Scientist: The target is the 50S ribosomal protein L7ae-like protein from Bacillota: MLEGLKTARKVVGIKQSVRAVKEGSALVAYIAQDADRHIAQQLEALCDEKSIKIVRVDTMEELGKACGIEVKAASAVVLKQ

The starting binder is a nanobody, numbered sequentially along its chain: EVQLVESGGGVVQPGRSLRLSCAASGFTLSKYFMHWVRQAPGKGLEWIGNIYAPNLTDYNPSLKSLVTISRDDSTNTLYLQMNSLRAEDTAIYYCARERSSRSPSDDFAYWGKGTLVTVSS

Folding the sequences together gives this model.
């Protein structure tokens, strides 16, 4: 169910995700459930404020793999066209 | 009231194309991952793919070259385009909405009644 993320136009990582949501370019945010709580909460709060859909992924390993990278990822944001 | 109504099924010859529609009411399509699923006679459910946005679709790898999912937000209608139909594509086709606007899952909370596609000579 995450295969579409591999080819989507996106940013990966908390700093990039937060920037995209603040700039109004975020379509949907993906957040790993095993990510550091305080780091994830910052992005979650911003998404709630901006009404951005959050897709939760079980692990950072799964999210990294879905993004097509060889490292774990705490978050990713698919960008508006 | 959430409703999903599929249409466009029928009897078609092998090799032809067919577009199915799913009219949605009671919610806005663009707020949810929307799915197409099919069930051939005597078989289990087979996931076809989903869409959240024109640039965010996902497909069953075995069907990816044969199907395209799209939607029209102005009419709140989901579509499934199927090409080069084969007898094995005979099935009831359903559209389905994910359980929550916040978290996708394989659990689909709302289903249409389905539309039958029969591919036969």
């Amino acid at each position: 169910m995450l295969e579409g993320l591999k080819t989507a136009r996106k940013v990966v990582g908390i700093k990039q995700s937060v920037r995209a949501v603040k700039e109004g370019s975020a379509l949907v945010a993906y957040i790993a459930q095993d990510a550091d709580r305080h780091i994830a909460q910052q992005l979650e709060a911003l998404c709630d404020e901006k009404s951005i859909k959050i897709v939760r992924v079980d692990t950072m390993e799964e999210l990294g793999k879905a993004c097509g990278i060889e490292v774990k990822a705490a978050s990713a944001v698919v960008l508006k066209q | 009231e959430v409703q999903l109504v599929e249409s466009g099924g029928g009897v078609v010859q092998p090799g032809r194309s067919l577009r199915l529609s799913c009219a949605a009411s009671g919610f806005t399509l663009s707020k949810y991952f929307m799915h197409w699923v099919r069930q051939a006679p005597g078989k289990g459910l087979e996931w076809i793919g989903n869409i959240y946005a024109p640039n965010l679709t996902d497909y069953n790898p075995s069907l990816k070259s044969l199907v395209t999912i799209s939607r029209d937000d102005s009419t709140n209608t989901l579509y499934l385009q199927m090409n080069s139909l084969r007898a094995e594509d005979t099935a009831i086709y359903y559209c389905a909405r994910e359980r929550s606007s916040r978290s996708p899952s394989d659990d689909f909370a709302y289903w249409g009644k389905g539309t039958l596609v029969t591919v036969s000579s």

Where does it sit?

Colleague: Its CDR1 and CDR3 loops meet target Lys53 and the strand carrying Val55. CDR2 lies against target Leu27, Val28 and the N-terminus. All these structures are modeled, so read every effect on binding as a prediction rather than a measurement.

Scientist: How would changing the binder's proline 104 to tyrosine and serine 105 to threonine affect the interaction?

Colleague: It is predicted to strengthen it. Tyr104 keeps proline's contact with target Val55 and adds a backbone hydrogen bond to Ile54, plausibly using the amide hydrogen proline lacks. Position 105 makes no lasting contact either way, though neither substitution is isolated. This mutant becomes the parent sequence, on which we build and compare.

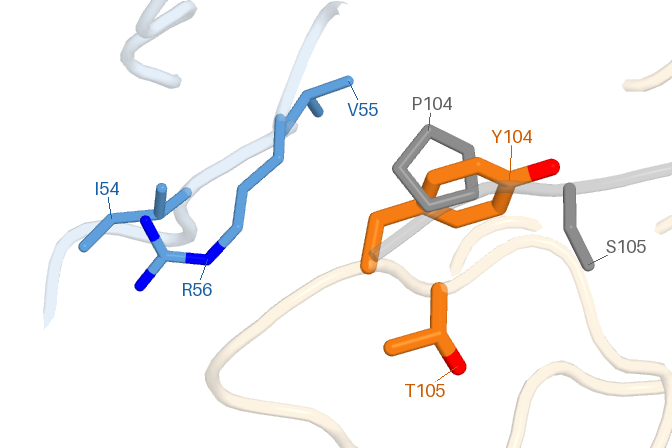
Proline 104 to tyrosine and serine 105 to threonine near target Ile54, Val55 and Arg56, with old side chains gray, new ones orange and target residues blue. In every panel, a dashed line is a polar contact in that particular model; some don't hold up in repeat predictions, and the text doesn't count them.

Scientist: Does phenylalanine 33 to histidine make a better or a worse binder?

Colleague: A far worse one, by prediction. Phe33 in CDR1 rests against target Lys53 and Val55. The mutant cannot be placed reliably, but a smaller, polar ring probably suits valine and lysine's hydrocarbon stem poorly.

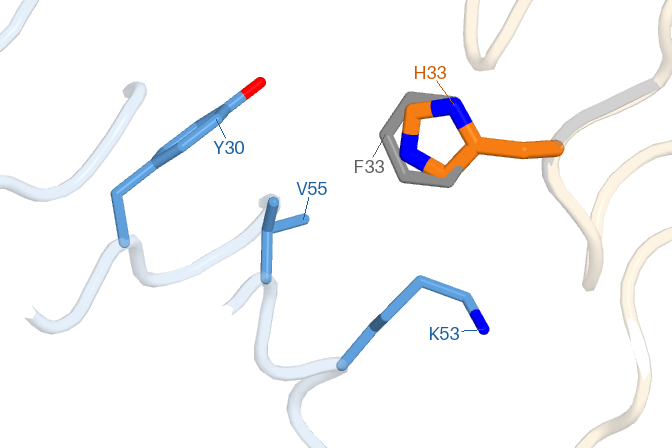
Phenylalanine 33 to histidine, overlaid on the parent pose near target Tyr30, Lys53 and Val55.

Scientist: Should arginine 102 to alanine with serine 103 to isoleucine bind worse than the parent sequence?

Colleague: Yes, it is expected to bind much worse. Arg102 has a salt bridge to target Asp48 and a backbone hydrogen bond to Ile54, while Ser103 only grazes the surface. No dependable arrangement emerges. Losing the charge may contribute, but so may the isoleucine.

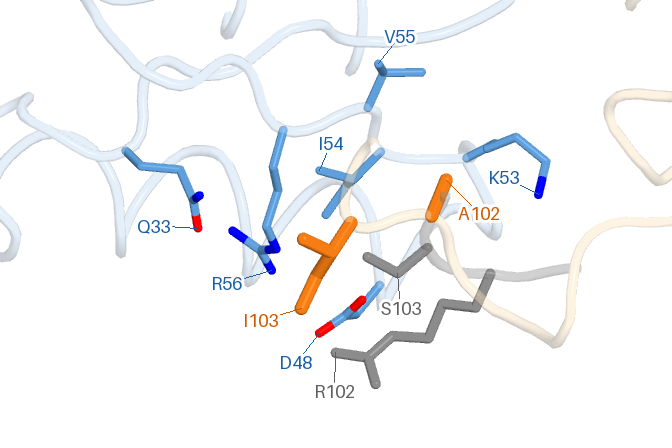
Arginine 102 to alanine and serine 103 to isoleucine, overlaid on the parent pose near target Asp48, Ile54 and Arg56.

Scientist: Claim: tyrosine 52 to arginine improves the binder. Agree or disagree?

Colleague: Disagree; predicted binding is far weaker. Tyr52 in CDR2 covers target Leu27, Val28 and Lys53. Arginine's placement is uncertain, but a flexible, charged chain seems a poor replacement for a ring on this largely nonpolar patch.

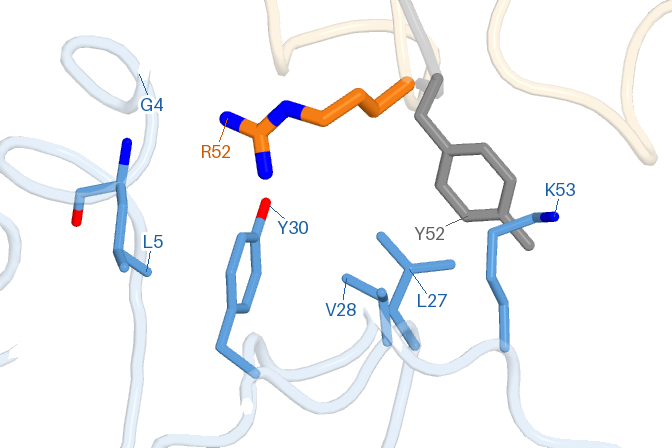
Tyrosine 52 to arginine, overlaid on the parent pose near target Leu27, Val28 and Lys53.

Scientist: What would leucine 56 to alanine with serine 100 to threonine do?

Colleague: It would sharply weaken modeled binding. Leu56 touches target Gly4, and Ser100 hydrogen-bonds through its backbone to target Lys53. Alanine may be too short, or branched threonine may disturb CDR3; without a reliable structure or separate mutants, the cause stays open.

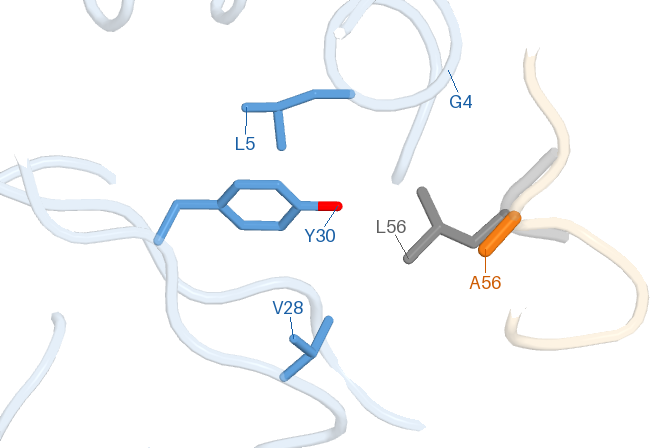
Leucine 56 to alanine, overlaid on the parent pose near target Gly4, Leu5 and Val28.

Scientist: Is the binder better or worse with tyrosine 104 to methionine?

Colleague: Neither; the prediction is comparable. Methionine preserves both the backbone bond to target Ile54 and the contact with Val55, suggesting that the aromatic ring is dispensable. The parent sequence keeps tyrosine.

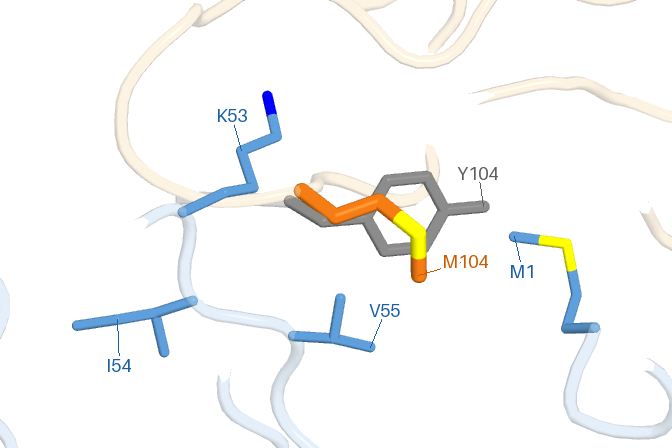
Tyrosine 104 to methionine beside target Ile54 and Val55.

Scientist: Should we expect weaker binding from serine 103 to tyrosine?

Colleague: No, it is predicted to bind better. Serine merely brushes target Lys53, Ile54 and Arg56, whereas tyrosine lies against the latter two. Its broad ring probably covers strand surface that serine cannot reach. Tyr103 joins the parent sequence.

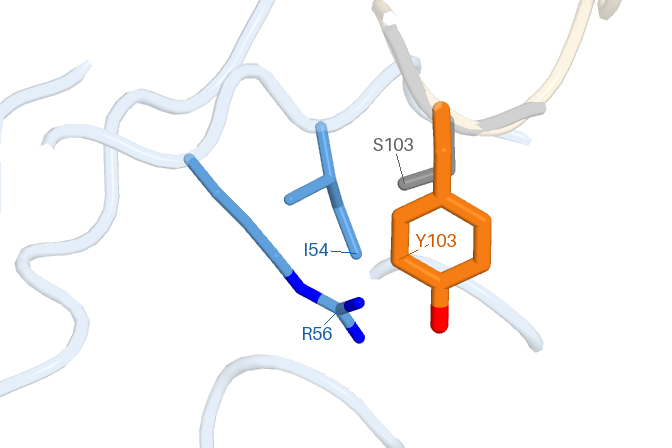
Serine 103 to tyrosine beside target Ile54 and Arg56.

Scientist: Suppose I claim phenylalanine 33 to serine is an improvement. Do you agree?

Colleague: No, computed binding is far worse, with no trustworthy placement. Serine is probably too small and polar to replace the ring against target Lys53 and Val55. Like histidine, it points to a need for hydrophobic bulk.

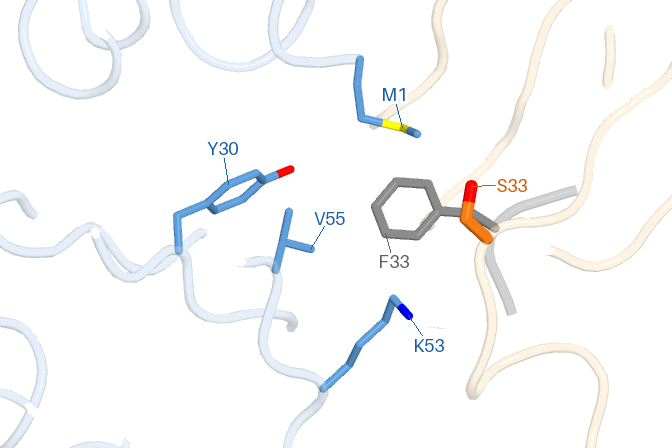
Phenylalanine 33 to serine, with target Tyr30, Lys53 and Val55.

Scientist: How would glutamate 98 to aspartate with tyrosine 103 to lysine change things?

Colleague: It would greatly weaken predicted binding, leaving the new contacts unresolved. Glu98 forms a salt bridge with target Lys53, which the shorter aspartate may not reach. Lys103 also replaces a packed ring with a positive charge near target Arg56. Either could be responsible.

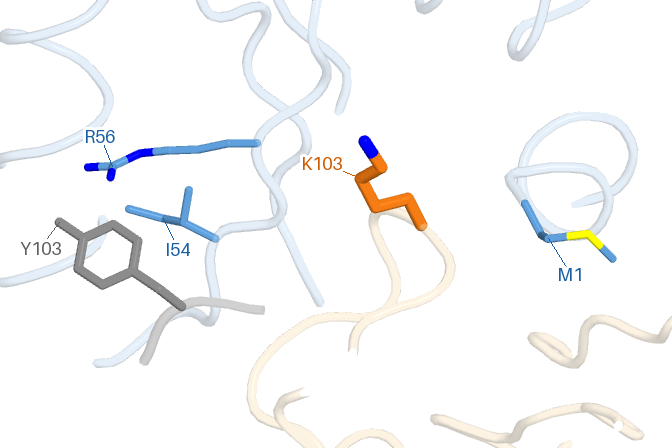
Tyrosine 103 to lysine, overlaid on the parent pose near target Ile54 and Arg56.

Scientist: Does tyrosine 103 to aspartate give a better or a worse binder?

Colleague: A much worse one in the models. Aspartate gains a salt bridge to target Arg56 but loses the ring's packing against Ile54 and Arg56. Charged groups must shed water to pair, and this pair apparently cannot repay the lost coverage.

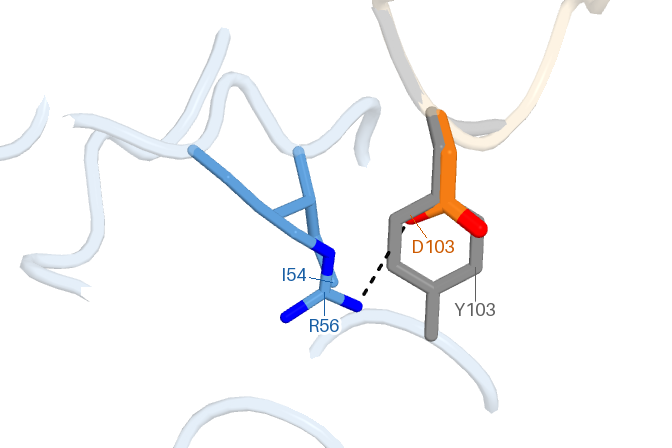
Tyrosine 103 to aspartate beside target Ile54 and Arg56.

Scientist: Should glutamate 98 to serine with tyrosine 103 to aspartate fall below the parent sequence?

Colleague: Yes, far below in predicted binding, and no convincing complex emerges. Serine cannot keep the salt bridge to target Lys53, but Asp103 is already very costly alone, so serine's share is unknown.

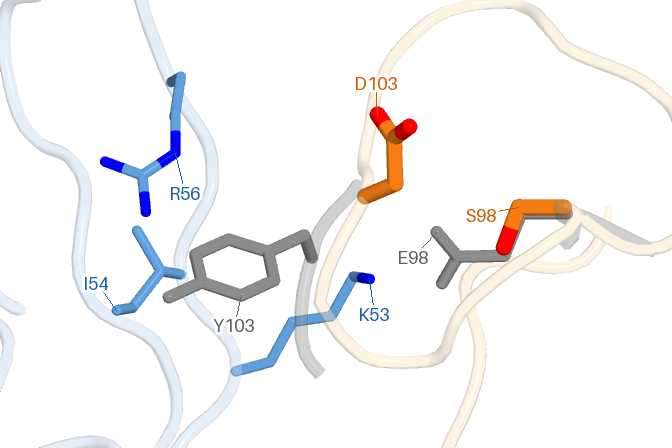
Glutamate 98 to serine and tyrosine 103 to aspartate, with target Lys53, Ile54 and Arg56.

Scientist: Claim: leucine 56 to tyrosine with aspartate 58 to leucine binds better. Agree or disagree?

Colleague: Disagree; it is computed to be about equal. Tyr56 leaves target Gly4 for Leu27, Val28 and Val78, and hydrogen-bonds to Tyr30. Leu58 still touches target Glu3 but loses aspartate's contact with Met1 and its bonds to the Leu2 and Glu3 backbone. Binder Ala53 reaches target Leu27, while binder Phe33 leaves target Val55. Gains and losses may cancel, and the parent sequence stands.

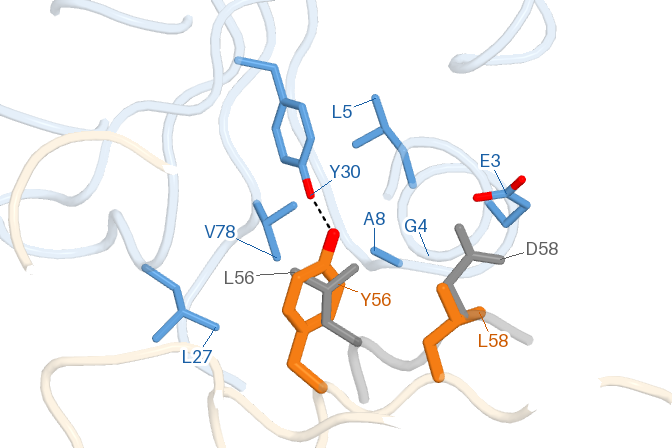
Leucine 56 to tyrosine and aspartate 58 to leucine near target Glu3, Leu27, Tyr30 and Val78.

Scientist: How would phenylalanine 33 to glutamate with tyrosine 104 to leucine alter binding?

Colleague: It is expected to weaken it severely, and the geometry is uncertain. Leucine could in principle keep the backbone bond to target Ile54 and the Val55 contact, as methionine does. I suspect the loss of the Phe33 ring more, though this pair cannot establish that.

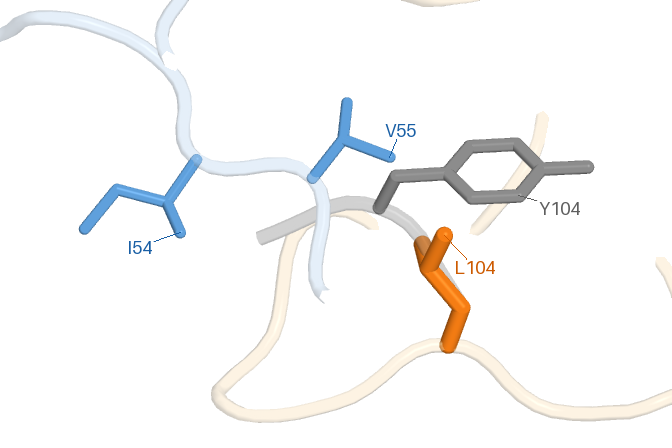
Tyrosine 104 to leucine, overlaid on the parent pose near target Ile54 and Val55.

Scientist: Better or worse with proline 54 to threonine and arginine 102 to serine?

Colleague: Worse, by prediction. Ser102 retains the backbone bond to target Ile54 but loses arginine's packing and salt bridge with Asp48. That plausibly outweighs new contacts from binder Ala53 and Asp58 to target Leu27 and Leu2, respectively. Binder position 54 has no stable contact before or after, although replacing proline could loosen CDR2.

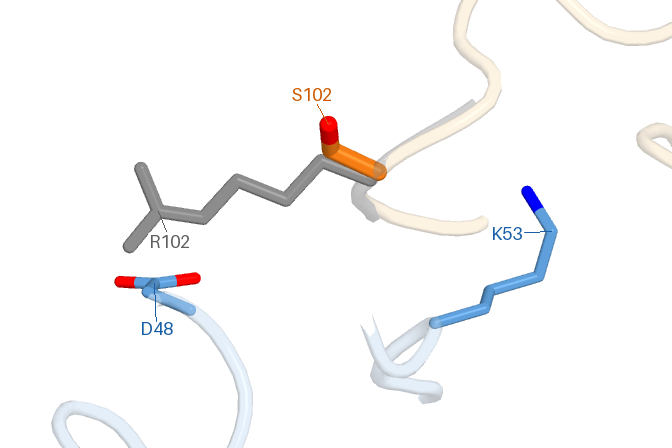
Arginine 102 to serine near target Asp48 and Lys53.

Scientist: Would tyrosine 52 to valine with tyrosine 103 to serine bind less well than the parent sequence?

Colleague: Yes, far less well in the models, with no settled placement. One ring is lost from target Leu27, Val28 and Lys53, the other from Ile54 and Arg56. The smaller replacements probably leave both patches underfilled.

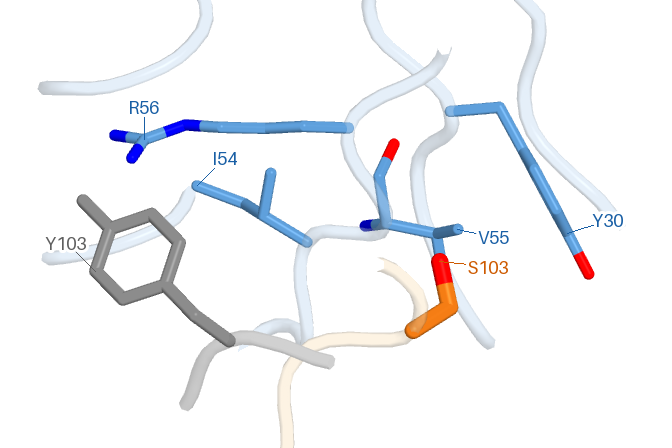
Tyrosine 103 to serine, overlaid on the parent pose near target Ile54, Val55 and Arg56.

Scientist: Would you agree that asparagine 55 to glycine with tyrosine 103 to aspartate is an improvement?

Colleague: No, predicted binding drops steeply, and the new contacts are unclear. Asn55 only skims target Ala8, Leu27, Leu79 and Gln81. Asp103 could account for the drop by itself, so we learn little about glycine.

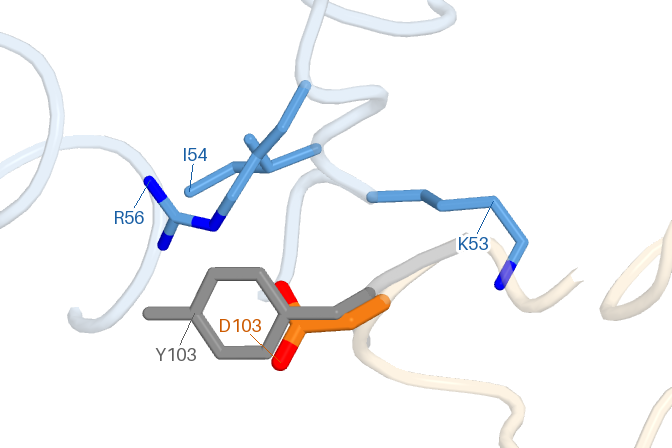
Tyrosine 103 to aspartate, with target Lys53, Ile54 and Arg56.

Scientist: What would asparagine 55 to arginine with tyrosine 59 to arginine do to the interaction?

Colleague: It is predicted to strengthen it. Tyr59 has no consistent contact, whereas Arg59 engages target Glu3 with a salt bridge and a hydrogen bond from its own backbone. Arg55 stays peripheral, now grazing target Gly4 and Ala8. Binder Thr57 and Asp58 gain hydrogen bonds to the target's Gly4 backbone, and Asp58 also nestles against target Leu2. A closer fit at the N-terminus probably helps, with credit going to the pair. Both substitutions are kept.

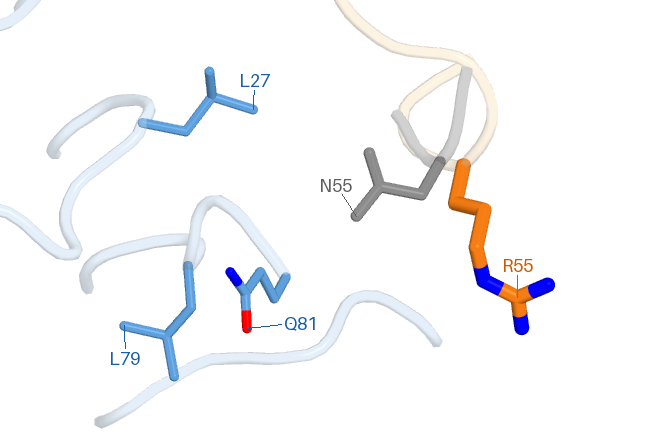
Asparagine 55 to arginine, with target Leu27, Leu79 and Gln81.

Scientist: Which design ranks highest overall?

Colleague: The one combining Arg55, Arg59, Tyr103, Tyr104 and Thr105: EVQLVESGGGVVQPGRSLRLSCAASGFTLSKYFMHWVRQAPGKGLEWIGNIYAPRLTDRNPSLKSLVTISRDDSTNTLYLQMNSLRAEDTAIYYCARERSSRYYTDDFAYWGKGTLVTVSS

It is predicted to bind far better than the start, with moderate confidence in the modeled interface.

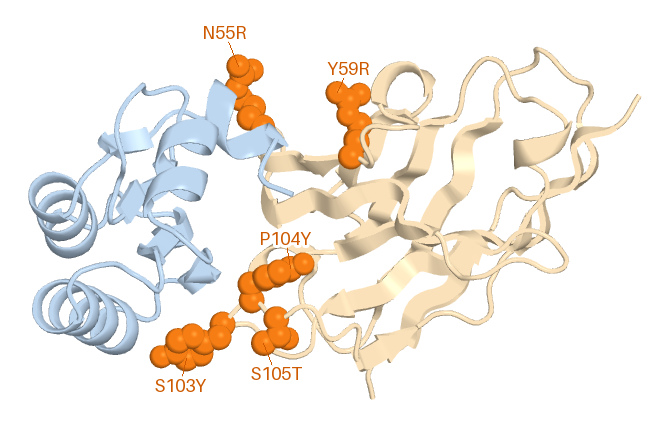
The whole final complex, with the target pale blue, the binder pale orange and side chains that differ from the start as orange spheres.

Scientist: So what does this target want from a binder?

Colleague: The predictions favor aromatic coverage at three binder positions: Phe33 on target Lys53 and Val55, Tyr52 on target Leu27 and Val28, and Tyr103 on target Ile54 and Arg56. At binder position 104, tyrosine or methionine serves, packing on target Val55 while bonding to the strand's backbone.

They also appear to favor complementary charges around that core, with binder Glu98, Arg102 and Arg59 facing target Lys53, Asp48 and Glu3, respectively, though this evidence comes from paired substitutions. Binder positions 56 and 58 accept leucine with aspartate or tyrosine with leucine.

They argue against trading the three core rings for small or charged side chains, even when a salt bridge is gained, and against histidine at position 33.